# Mutational analysis of an antibody Fv designed against Cas2

The target was the CRISPR-associated endoribonuclease Cas2 from Methylococcaceae.

Target sequence: MSHSKTYLICYDIRDPKRLRRVHRVTRDFATQVQFSVFEAALKQAELDELVSQLRDLIDPEVDCIGFYSLTPECQKIQLGKSAALNGLILV

Starting Fv (numbered sequentially per chain; H: marks heavy-chain residues, L: light-chain residues, and no prefix the target): VH: EVKLVESGGGLVQPGGSLKLSCATSGFTFSDSYMYWVRQNSEKRLEWVAFINRYASYIFYADIVKGRFTISRDNAKNTLYLQMSRLKSEDTAMYYCTRRKVRISDGDYDDPELSDWGQGTLVTVSA VL: DIQMTQTTSSLSASLGDRVTISCRASQDIQDDLNWYQQKPDGTVKLLIFYEDNLYSGVPSRFSGSGSGTDYSLTISNLEQEDIATYFCQQSFGQPGTFGGGTKLEIL

Predicted structure:
Amino acid sequence: MSHSKTYLICYDIRDPKRLRRVHRVTRDFATQVQFSVFEAALKQAELDELVSQLRDLIDPEVDCIGFYSLTPECQKIQLGKSAALNGLILV
Amino acid sequence: EVKLVESGGGLVQPGGSLKLSCATSGFTFSDSYMYWVRQNSEKRLEWVAFINRYASYIFYADIVKGRFTISRDNAKNTLYLQMSRLKSEDTAMYYCTRRKVRISDGDYDDPELSDWGQGTLVTVSA
Amino acid sequence: DIQMTQTTSSLSASLGDRVTISCRASQDIQDDLNWYQQKPDGTVKLLIFYEDNLYSGVPSRFSGSGSGTDYSLTISNLEQEDIATYFCQQSFGQPGTFGGGTKLEIL
Repeated sequence: MSHSKTYLICYDIRDPKRLRRVHRVTRDFATQVQFSVFEAALKQAELDELVSQLRDLIDPEVDCIGFYSLTPECQKIQLGKSAALNGLILV
Repeated sequence: EVKLVESGGGLVQPGGSLKLSCATSGFTFSDSYMYWVRQNSEKRLEWVAFINRYASYIFYADIVKGRFTISRDNAKNTLYLQMSRLKSEDTAMYYCTRRKVRISDGDYDDPELSDWGQGTLVTVSA
Repeated sequence: DIQMTQTTSSLSASLGDRVTISCRASQDIQDDLNWYQQKPDGTVKLLIFYEDNLYSGVPSRFSGSGSGTDYSLTISNLEQEDIATYFCQQSFGQPGTFGGGTKLEIL
């Protein structure tokens, strides 16, 4: 099936230079909801490409990036500025 | 030599439609992220739309969302902007611009809008 | 959207002068700030990207500085070909918004 799935992408990158690079790559595939949190509608091939690019940028000893598949039924609660009230839930 | 050539501009009535084209050469089009940027009569530059090299992620400025559609044909090395429900505020010179995808090492030599076309004029007037 | 402000819309200077053009962002843009030159004929060229990186082929008399919300373009030793309008643009967020431009004239 080549249909898109919704992902929440979150990262914690310990170096400013790597952080800027991770941000720029992710921005090309996804909509930013917070500084280090993005939402993306991705097909499997696009997810694989994004993961491959980000893997090449991070230091796996200190950095982390998470991809969390969201179901259409997920509950979302967002408080404060830049509220994305479209149902983002970490599972 | 990198070339970006916009066409399809012209005079149109409010509520009308127009399709802009940007023919490209001198680079691998499928390796570039593409943009439309416009300059209004007050000489302000306005970012309009973005499309990644796969056409899998597209972003529009709020002021054109729902009215404009960016698309690309990688086989023809051409970028498009379909404009609908045009308003007088859409009167501008429309530029095609590109950013190439970084191909090697983690250097910061990946500039955002490195190459610009000459522009095509769209005038929306009753 | 992130708003970009160039408070000086027009600037006059003499050949050989040093000028500084300011740009302010409505939020921290993490140094993701670019500078463009638009010649009177409408031609647009990239000068500086990521705050202080000189684009290929751009003379070294152009330089960028700043951080956070406040950024500057400096042109040293002004030459006749520097007559143009200069725009800043942030590329941290989308849309990648532009400042209003600063027109440079040489007296």

All structures and binding outcomes below were predicted by computer, not measured.

## Step 1. H:Y33W, H:E112M, L:D32I and L:S91N

H:Y33 rested against D28, and the L:S91 backbone hydrogen-bonded to R27. H:E112 formed salt bridges with R24 and R27, and L:D32 with R24. The model indicated that these mutations greatly weakened the interface, and the starting Fv remained the working design. The variant could not be placed reliably. Removing acidic partners of the target's arginines was a plausible cause.

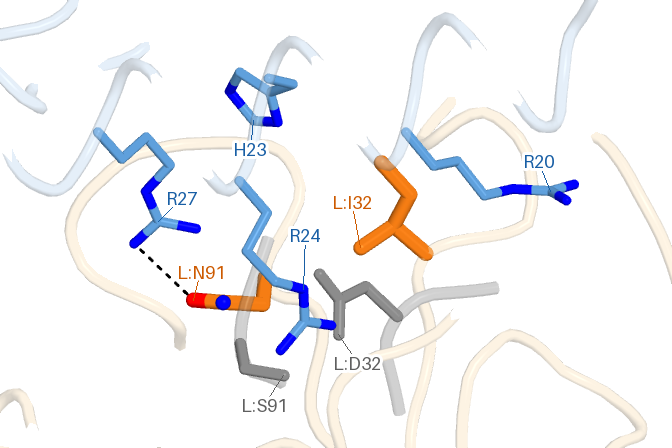
L:D32I and L:S91N near R20, H23, R24 and R27, with old side chains gray, new ones orange and target residues blue. Only one of the repeated predictions is pictured each time, with dashes for its possible hydrogen bonds; the description keeps to bonds found in a majority of the models.

## Step 2. H:Y33F, H:Y54L, H:R99F and L:F92Y

H:Y33 touched D28, H:Y54 lay against F29 and E49, and L:F92 contacted H23 and F35. H:R99 paired with D28, close to the like charges of R24 and R27. This variant lost much of its predicted affinity and was discarded. Its binding mode was uncertain, although phenylalanine at H:99 could not have preserved the salt bridge to D28.

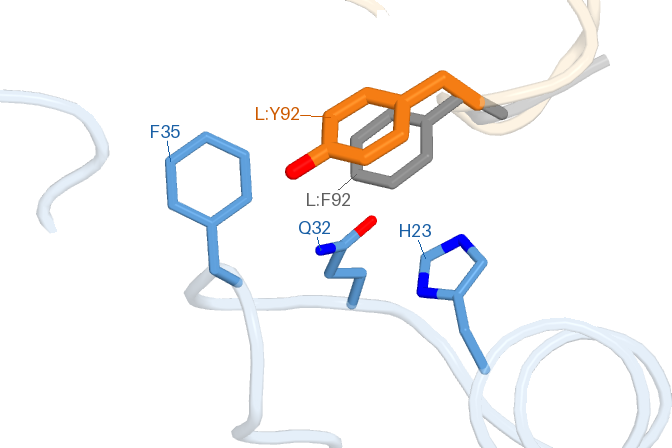
L:F92Y near H23, Q32 and F35, with the variant superposed on the earlier pose.

## Step 3. H:F50I and H:E112P

H:F50 leaned on D28, while H:E112 paired with R24 and R27. With these mutations, the modelled interaction was severely undermined, and neither was kept. No dependable pose emerged. Proline removed a negative charge and may also have distorted CDR-H3.

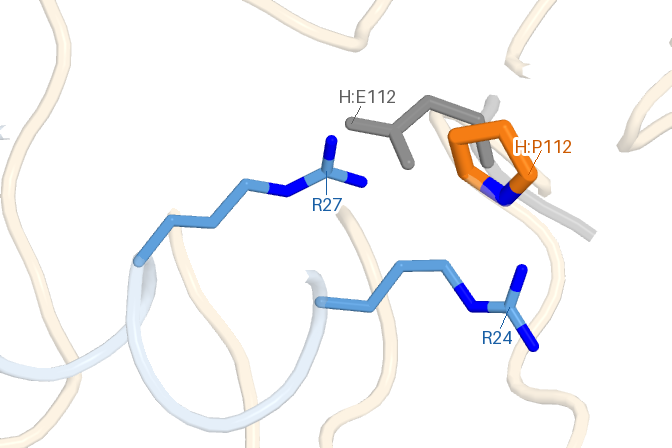
H:E112P beside R24 and R27.

## Step 4. H:Y54F and L:D32P

H:Y54 contacted F29 and E49, and L:D32 formed a salt bridge with R24. According to the model, the pair weakened the interface, so the working design stood. The pose was again unresolved. Trading an arginine's partner for proline seemed a likelier cause than deleting a hydroxyl, but the two were not separated.

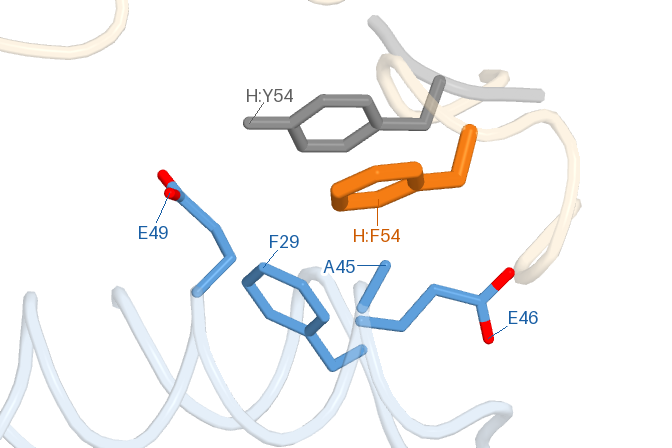
H:Y54F among F29, A45, E46 and E49.

## Step 5. H:Y57F, H:D105G, L:Q30F and L:Q94H

H:Y57 covered D28 through T31, hydrogen-bonding to T31 and the A30 backbone. H:D105 had no persistent contact, L:Q30 grazed R20, and L:Q94 lay against R27. The variant gained predicted affinity and became the working design.

In a shifted pose, H:F57 covered the same stretch without hydrogen bonds, and H:G105 brushed D56. L:F30 packed against L19 and F35, its backbone bonding to R20, while L:H94 added hydrogen bonds to R27. Elsewhere, H:D109 paired with R21, and H:R102 no longer crowded that arginine. Added nonpolar contact and better charge matching may both have helped.

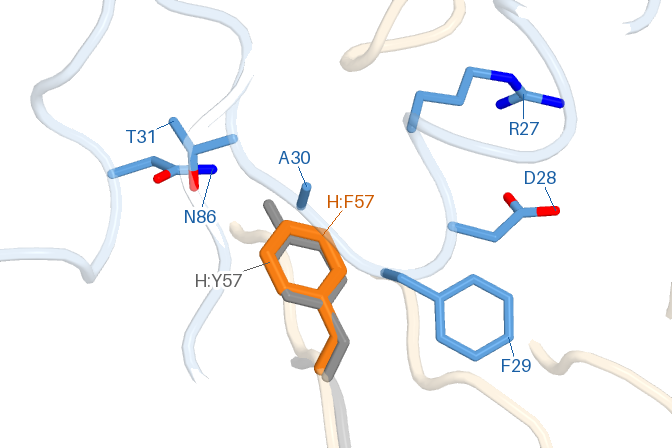
H:Y57F with R27, D28, F29, A30, T31 and N86.

## Step 6. H:Y33L and H:F57T

H:Y33 touched D28, and H:F57 spanned D28 through T31. These substitutions undermined the computed interaction and were rejected. H:L33 still met D28, but H:T57 reached only F29, packing against it and bonding to its backbone. H:F50 also lost D28. Threonine was probably too small to replace the ring's broad coverage.

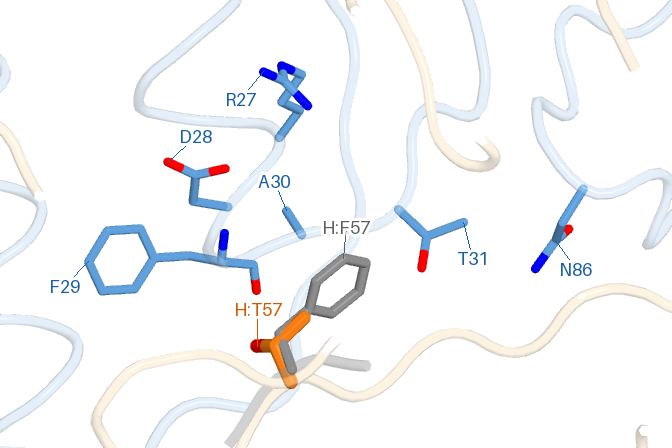
H:F57T with R27, D28, F29, A30, T31 and N86.

## Step 7. H:Y33H, H:R53Y and H:Y54L

H:Y33 rested on D28, H:R53 only skimmed E49, and H:Y54 contacted F29 and E49. The model predicted that these mutations strengthened the interface, and all were carried forward.

H:H33 added a hydrogen bond to D28. H:Y53 packed against F29 and hydrogen-bonded to E49 and Q53, while H:L54 retained F29. L:D32 gained a salt bridge to R27 as H:E112 lost its own. Rings bearing polar groups likely suited this mixed surface. H:Y54L had also appeared in step 2, so that loss did not rule it out.

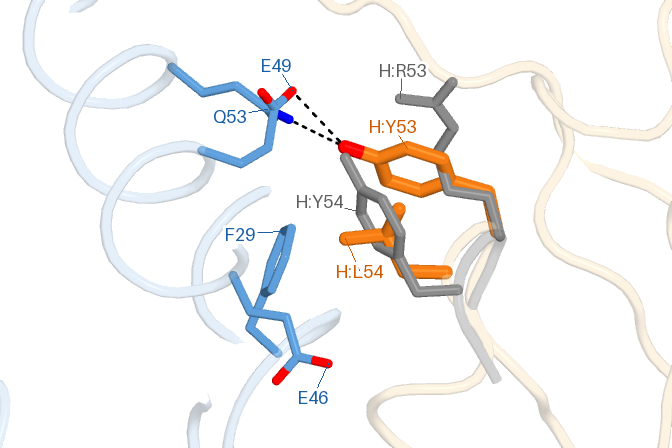
H:Y54L and H:R53Y facing F29, E46, E49 and Q53.

## Step 8. H:N52L and H:F57I

H:N52 hydrogen-bonded to the D28 backbone, and H:F57 lay across D28 through T31. The variant's predicted affinity fell sharply, and it was set aside. H:L52 touched D28 and F29 but could not form the side-chain hydrogen bond. H:I57 contacted only F29 and E46, and both H:Y53 and H:L54 lost F29. Aliphatic packing apparently made a poor substitute for the amide and ring.

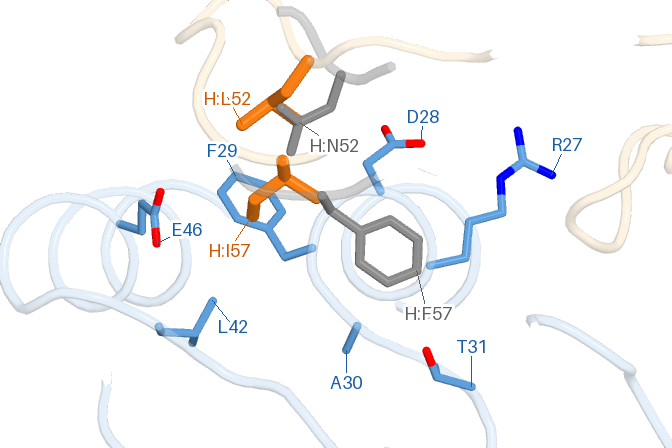
H:F57I and H:N52L near R27 through T31, L42 and E46.

## Step 9. H:Y53D and H:D107E

H:Y53 engaged F29, E49 and Q53, while H:D107 formed a salt bridge with R21. Owing to these changes, the predicted interaction was badly undermined, and the working design was retained. H:D53 gave up the tyrosine's contacts and placed a negative charge near E49, probably repelling it. H:E107 kept its charge but made no lasting contact.

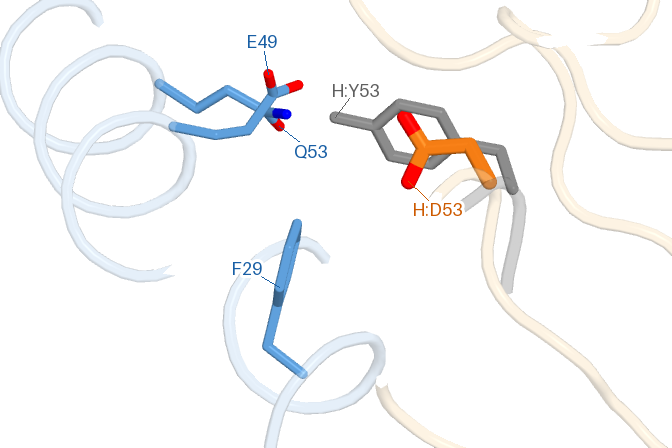
H:Y53D opposite F29, E49 and Q53.

## Step 10. H:Y53L, L:F30R, L:Y50D and L:S91Y

H:Y53 contacted F29, E49 and Q53, L:F30 touched F35, L:Y50 touched R20, and the L:S91 backbone bonded to R27. In the model, this set weakened the interface considerably and was not adopted.

L:D50 paired with R20 and R24, L:Y91 packed against R24 and R27, and L:R30 retained F35. However, H:L53 kept only F29, and the salt bridges of H:D109 to R21 and L:D32 to R27 disappeared. These losses may have outweighed the additions.

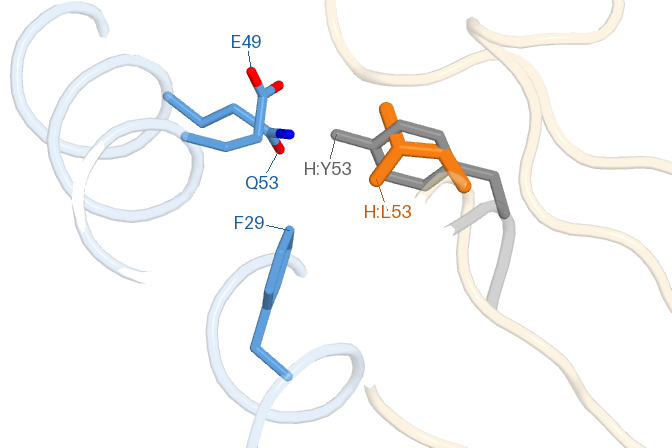
H:Y53L opposite F29, E49 and Q53.

## Step 11. H:F50P, H:F57A, H:D107L and L:S91F

H:F50 met D28, H:F57 covered D28 through T31, H:D107 paired with R21, and L:S91 bonded to R27 through its backbone. This variant showed a large loss of computed affinity and was dropped.

The pose moved, leaving H:P50 without stable contact and H:A57 only grazing the target. H:L107 touched R21 without a salt bridge, while L:F91 kept the backbone bond. Ring loss at H:57 was again a likely contributor.

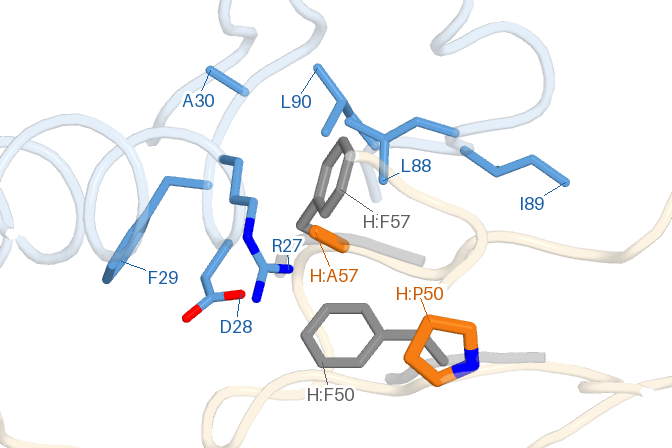
H:F57A and H:F50P near R27 through A30 and L88 through L90.

## Step 12. H:F50S and H:D110P

H:F50 rested against D28, and the H:D110 backbone hydrogen-bonded to R24. The modelled interaction was essentially undisturbed by these mutations, and the working design stayed unchanged. Neither new residue held a contact, but H:Y53 gained packing with E49, H:L54 with E46 and H:D109 with R21. The original contacts therefore appeared dispensable, or were compensated.

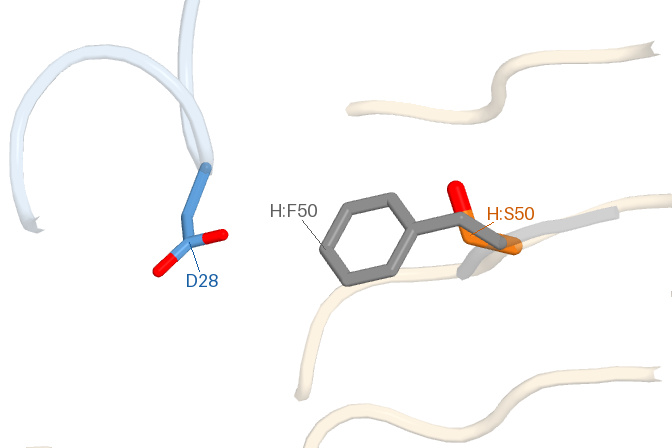
H:F50S beside D28.

## Step 13. H:F50R, H:Y53F, H:D109Y and H:E112Y

H:F50 touched D28, H:Y53 engaged F29, E49 and Q53, H:D109 paired with R21, and H:E112 with R24. The model found that these mutations markedly weakened the interface, and none was retained.

H:R50 formed a salt bridge with D28, but H:F53 packed against F29 and E49 without hydrogen bonds. H:Y109 made no stable contact, and H:Y112 merely rested on R24. Losing the hydroxyl and both carboxylates plausibly cost more than was gained.

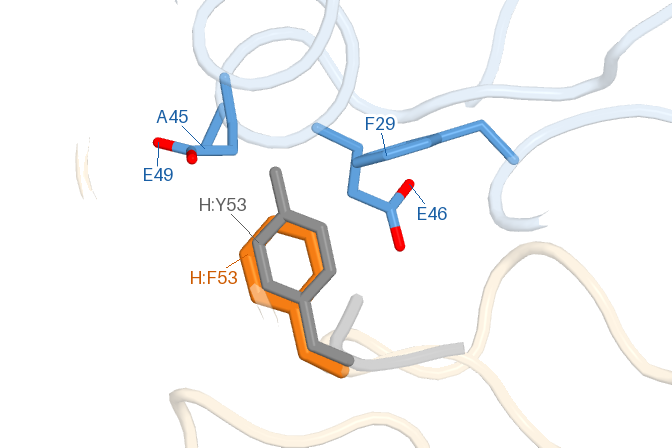
H:Y53F near F29, A45, E46 and E49, with the previous binder superposed on the new pose.

## Step 14. H:F50R, H:Y53R, H:L54F and H:I103H

H:F50 contacted D28, H:Y53 engaged F29, E49 and Q53, H:L54 touched F29, and H:I103 grazed E49 and D56. The variant lost substantial predicted affinity and was not pursued.

H:R50 paired with D28, H:R53 paired with E49, and H:F54 spread over F29, E46 and E49, while H:H103 held no contact. These largely favorable contacts did not readily explain the result, although the tyrosine at H:53 was again absent.

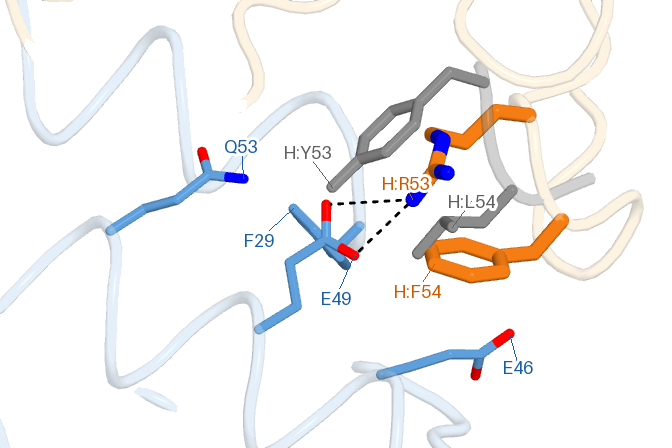
H:L54F and H:Y53R facing F29, E46, E49 and Q53.

## Step 15. H:R99K and L:G93Q

H:R99 paired with D28 but sat near the positive charges of R24 and R27, and L:G93 brushed R27. Through these mutations, the predicted interaction was reinforced, giving a new working design.

H:K99 kept the D28 salt bridge and remained near R27, but was clear of R24, which gained H:D109 as a partner and lost H:E112. L:Q93 only skimmed R27 and Q32. Lysine's more compact charged group may have eased repulsion, though it was not tested alone.

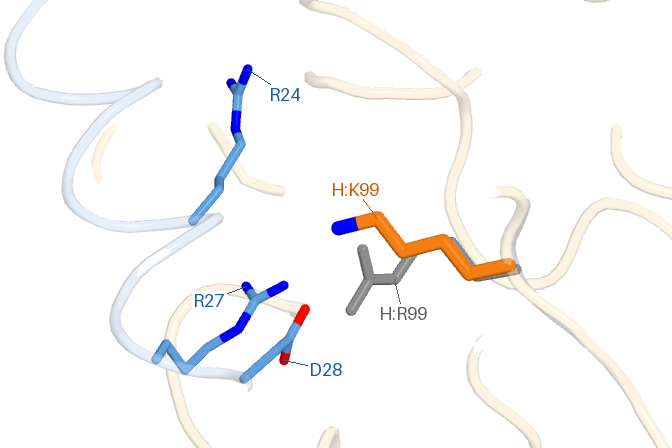
H:R99K among R24, R27 and D28.

## Step 16. H:A55S, H:F57G, H:I103T and H:E112G

H:A55 had no regular contact, H:F57 spanned D28 through T31, H:I103 grazed E49 and Q53, and H:E112 paired with R27. By the model's estimate, these mutations strongly weakened the interface, so they were abandoned.

The pose shifted, H:G57 only brushed D28, and the other new residues held no contacts. The glycines removed a broad packing surface and a salt bridge, probably accounting for much of the decline.

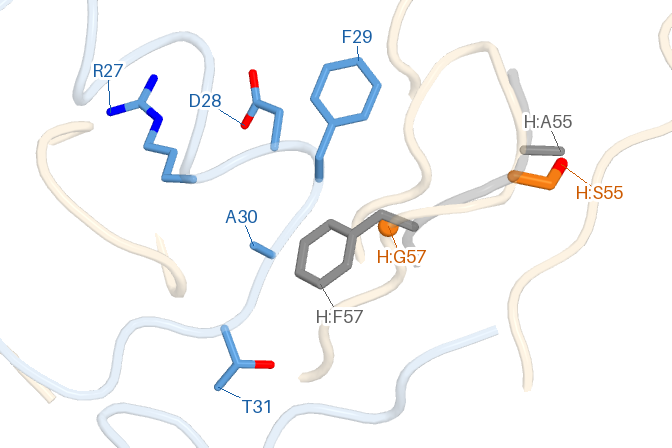
H:F57G and H:A55S alongside R27 through T31.

## Step 17. H:N52F and L:S91W

H:N52 hydrogen-bonded to the D28 backbone, and the L:S91 backbone bonded to R27. The variant was predicted to lose much of its affinity and was rejected.

L:W91 preserved its bond, but H:F52 only packed against F29. In the altered pose, H:H33 lost its hydrogen bond to D28, H:F50 left D28, and H:Y53 left F29. The bulky rings likely displaced their neighbors.

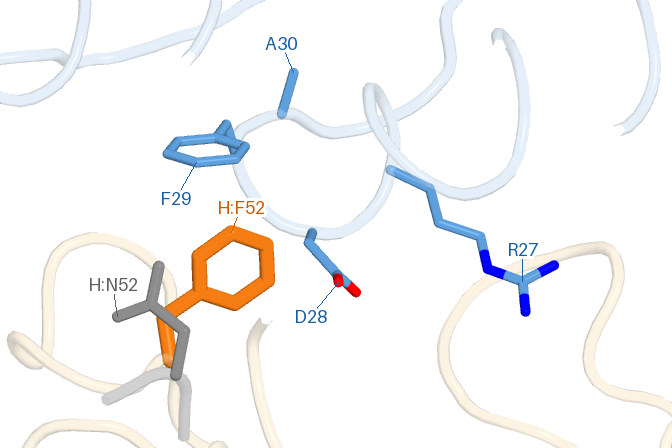
H:N52F near R27 through A30, with the previous binder superposed on the new pose.

## Final design and target preferences

The best design came from step 15 and combined the mutations of steps 5, 7 and 15. Its interface was confidently modelled, with predicted binding far better than at the start.

Final Fv: VH: EVKLVESGGGLVQPGGSLKLSCATSGFTFSDSHMYWVRQNSEKRLEWVAFINYLASFIFYADIVKGRFTISRDNAKNTLYLQMSRLKSEDTAMYYCTRKKVRISGGDYDDPELSDWGQGTLVTVSA VL: DIQMTQTTSSLSASLGDRVTISCRASQDIFDDLNWYQQKPDGTVKLLIFYEDNLYSGVPSRFSGSGSGTDYSLTISNLEQEDIATYFCQQSFQHPGTFGGGTKLEIL

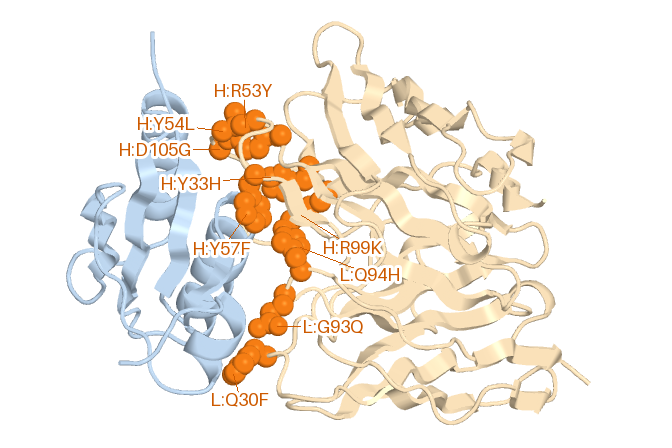
The final complex, with the target pale blue, the binder pale orange and side chains differing from the start as orange spheres.

Because mutations were always combined, individual preferences remained inferences. Around D28, the predictions favored hydrogen bonding from histidine at H:33 and asparagine at H:52, with lysine at H:99 supplying a salt bridge. They favored a flat aromatic ring at H:57 across D28 through T31, and tyrosine at H:53 to cover F29 while bonding to E49 and Q53, with leucine beside it at H:54.

The basic face formed by R21, R24 and R27 was best matched by carboxylates at H:109, H:112 and L:32. Phenylalanines at L:30 and L:92 covered F35, and histidine at L:94 lay against R27.

The predictions disfavored variants that removed those carboxylates, shrank H:57, replaced H:Y53, made H:52 hydrophobic or enlarged L:S91. H:50 tolerated serine, whereas both variants with arginine there fared poorly despite a new salt bridge to D28.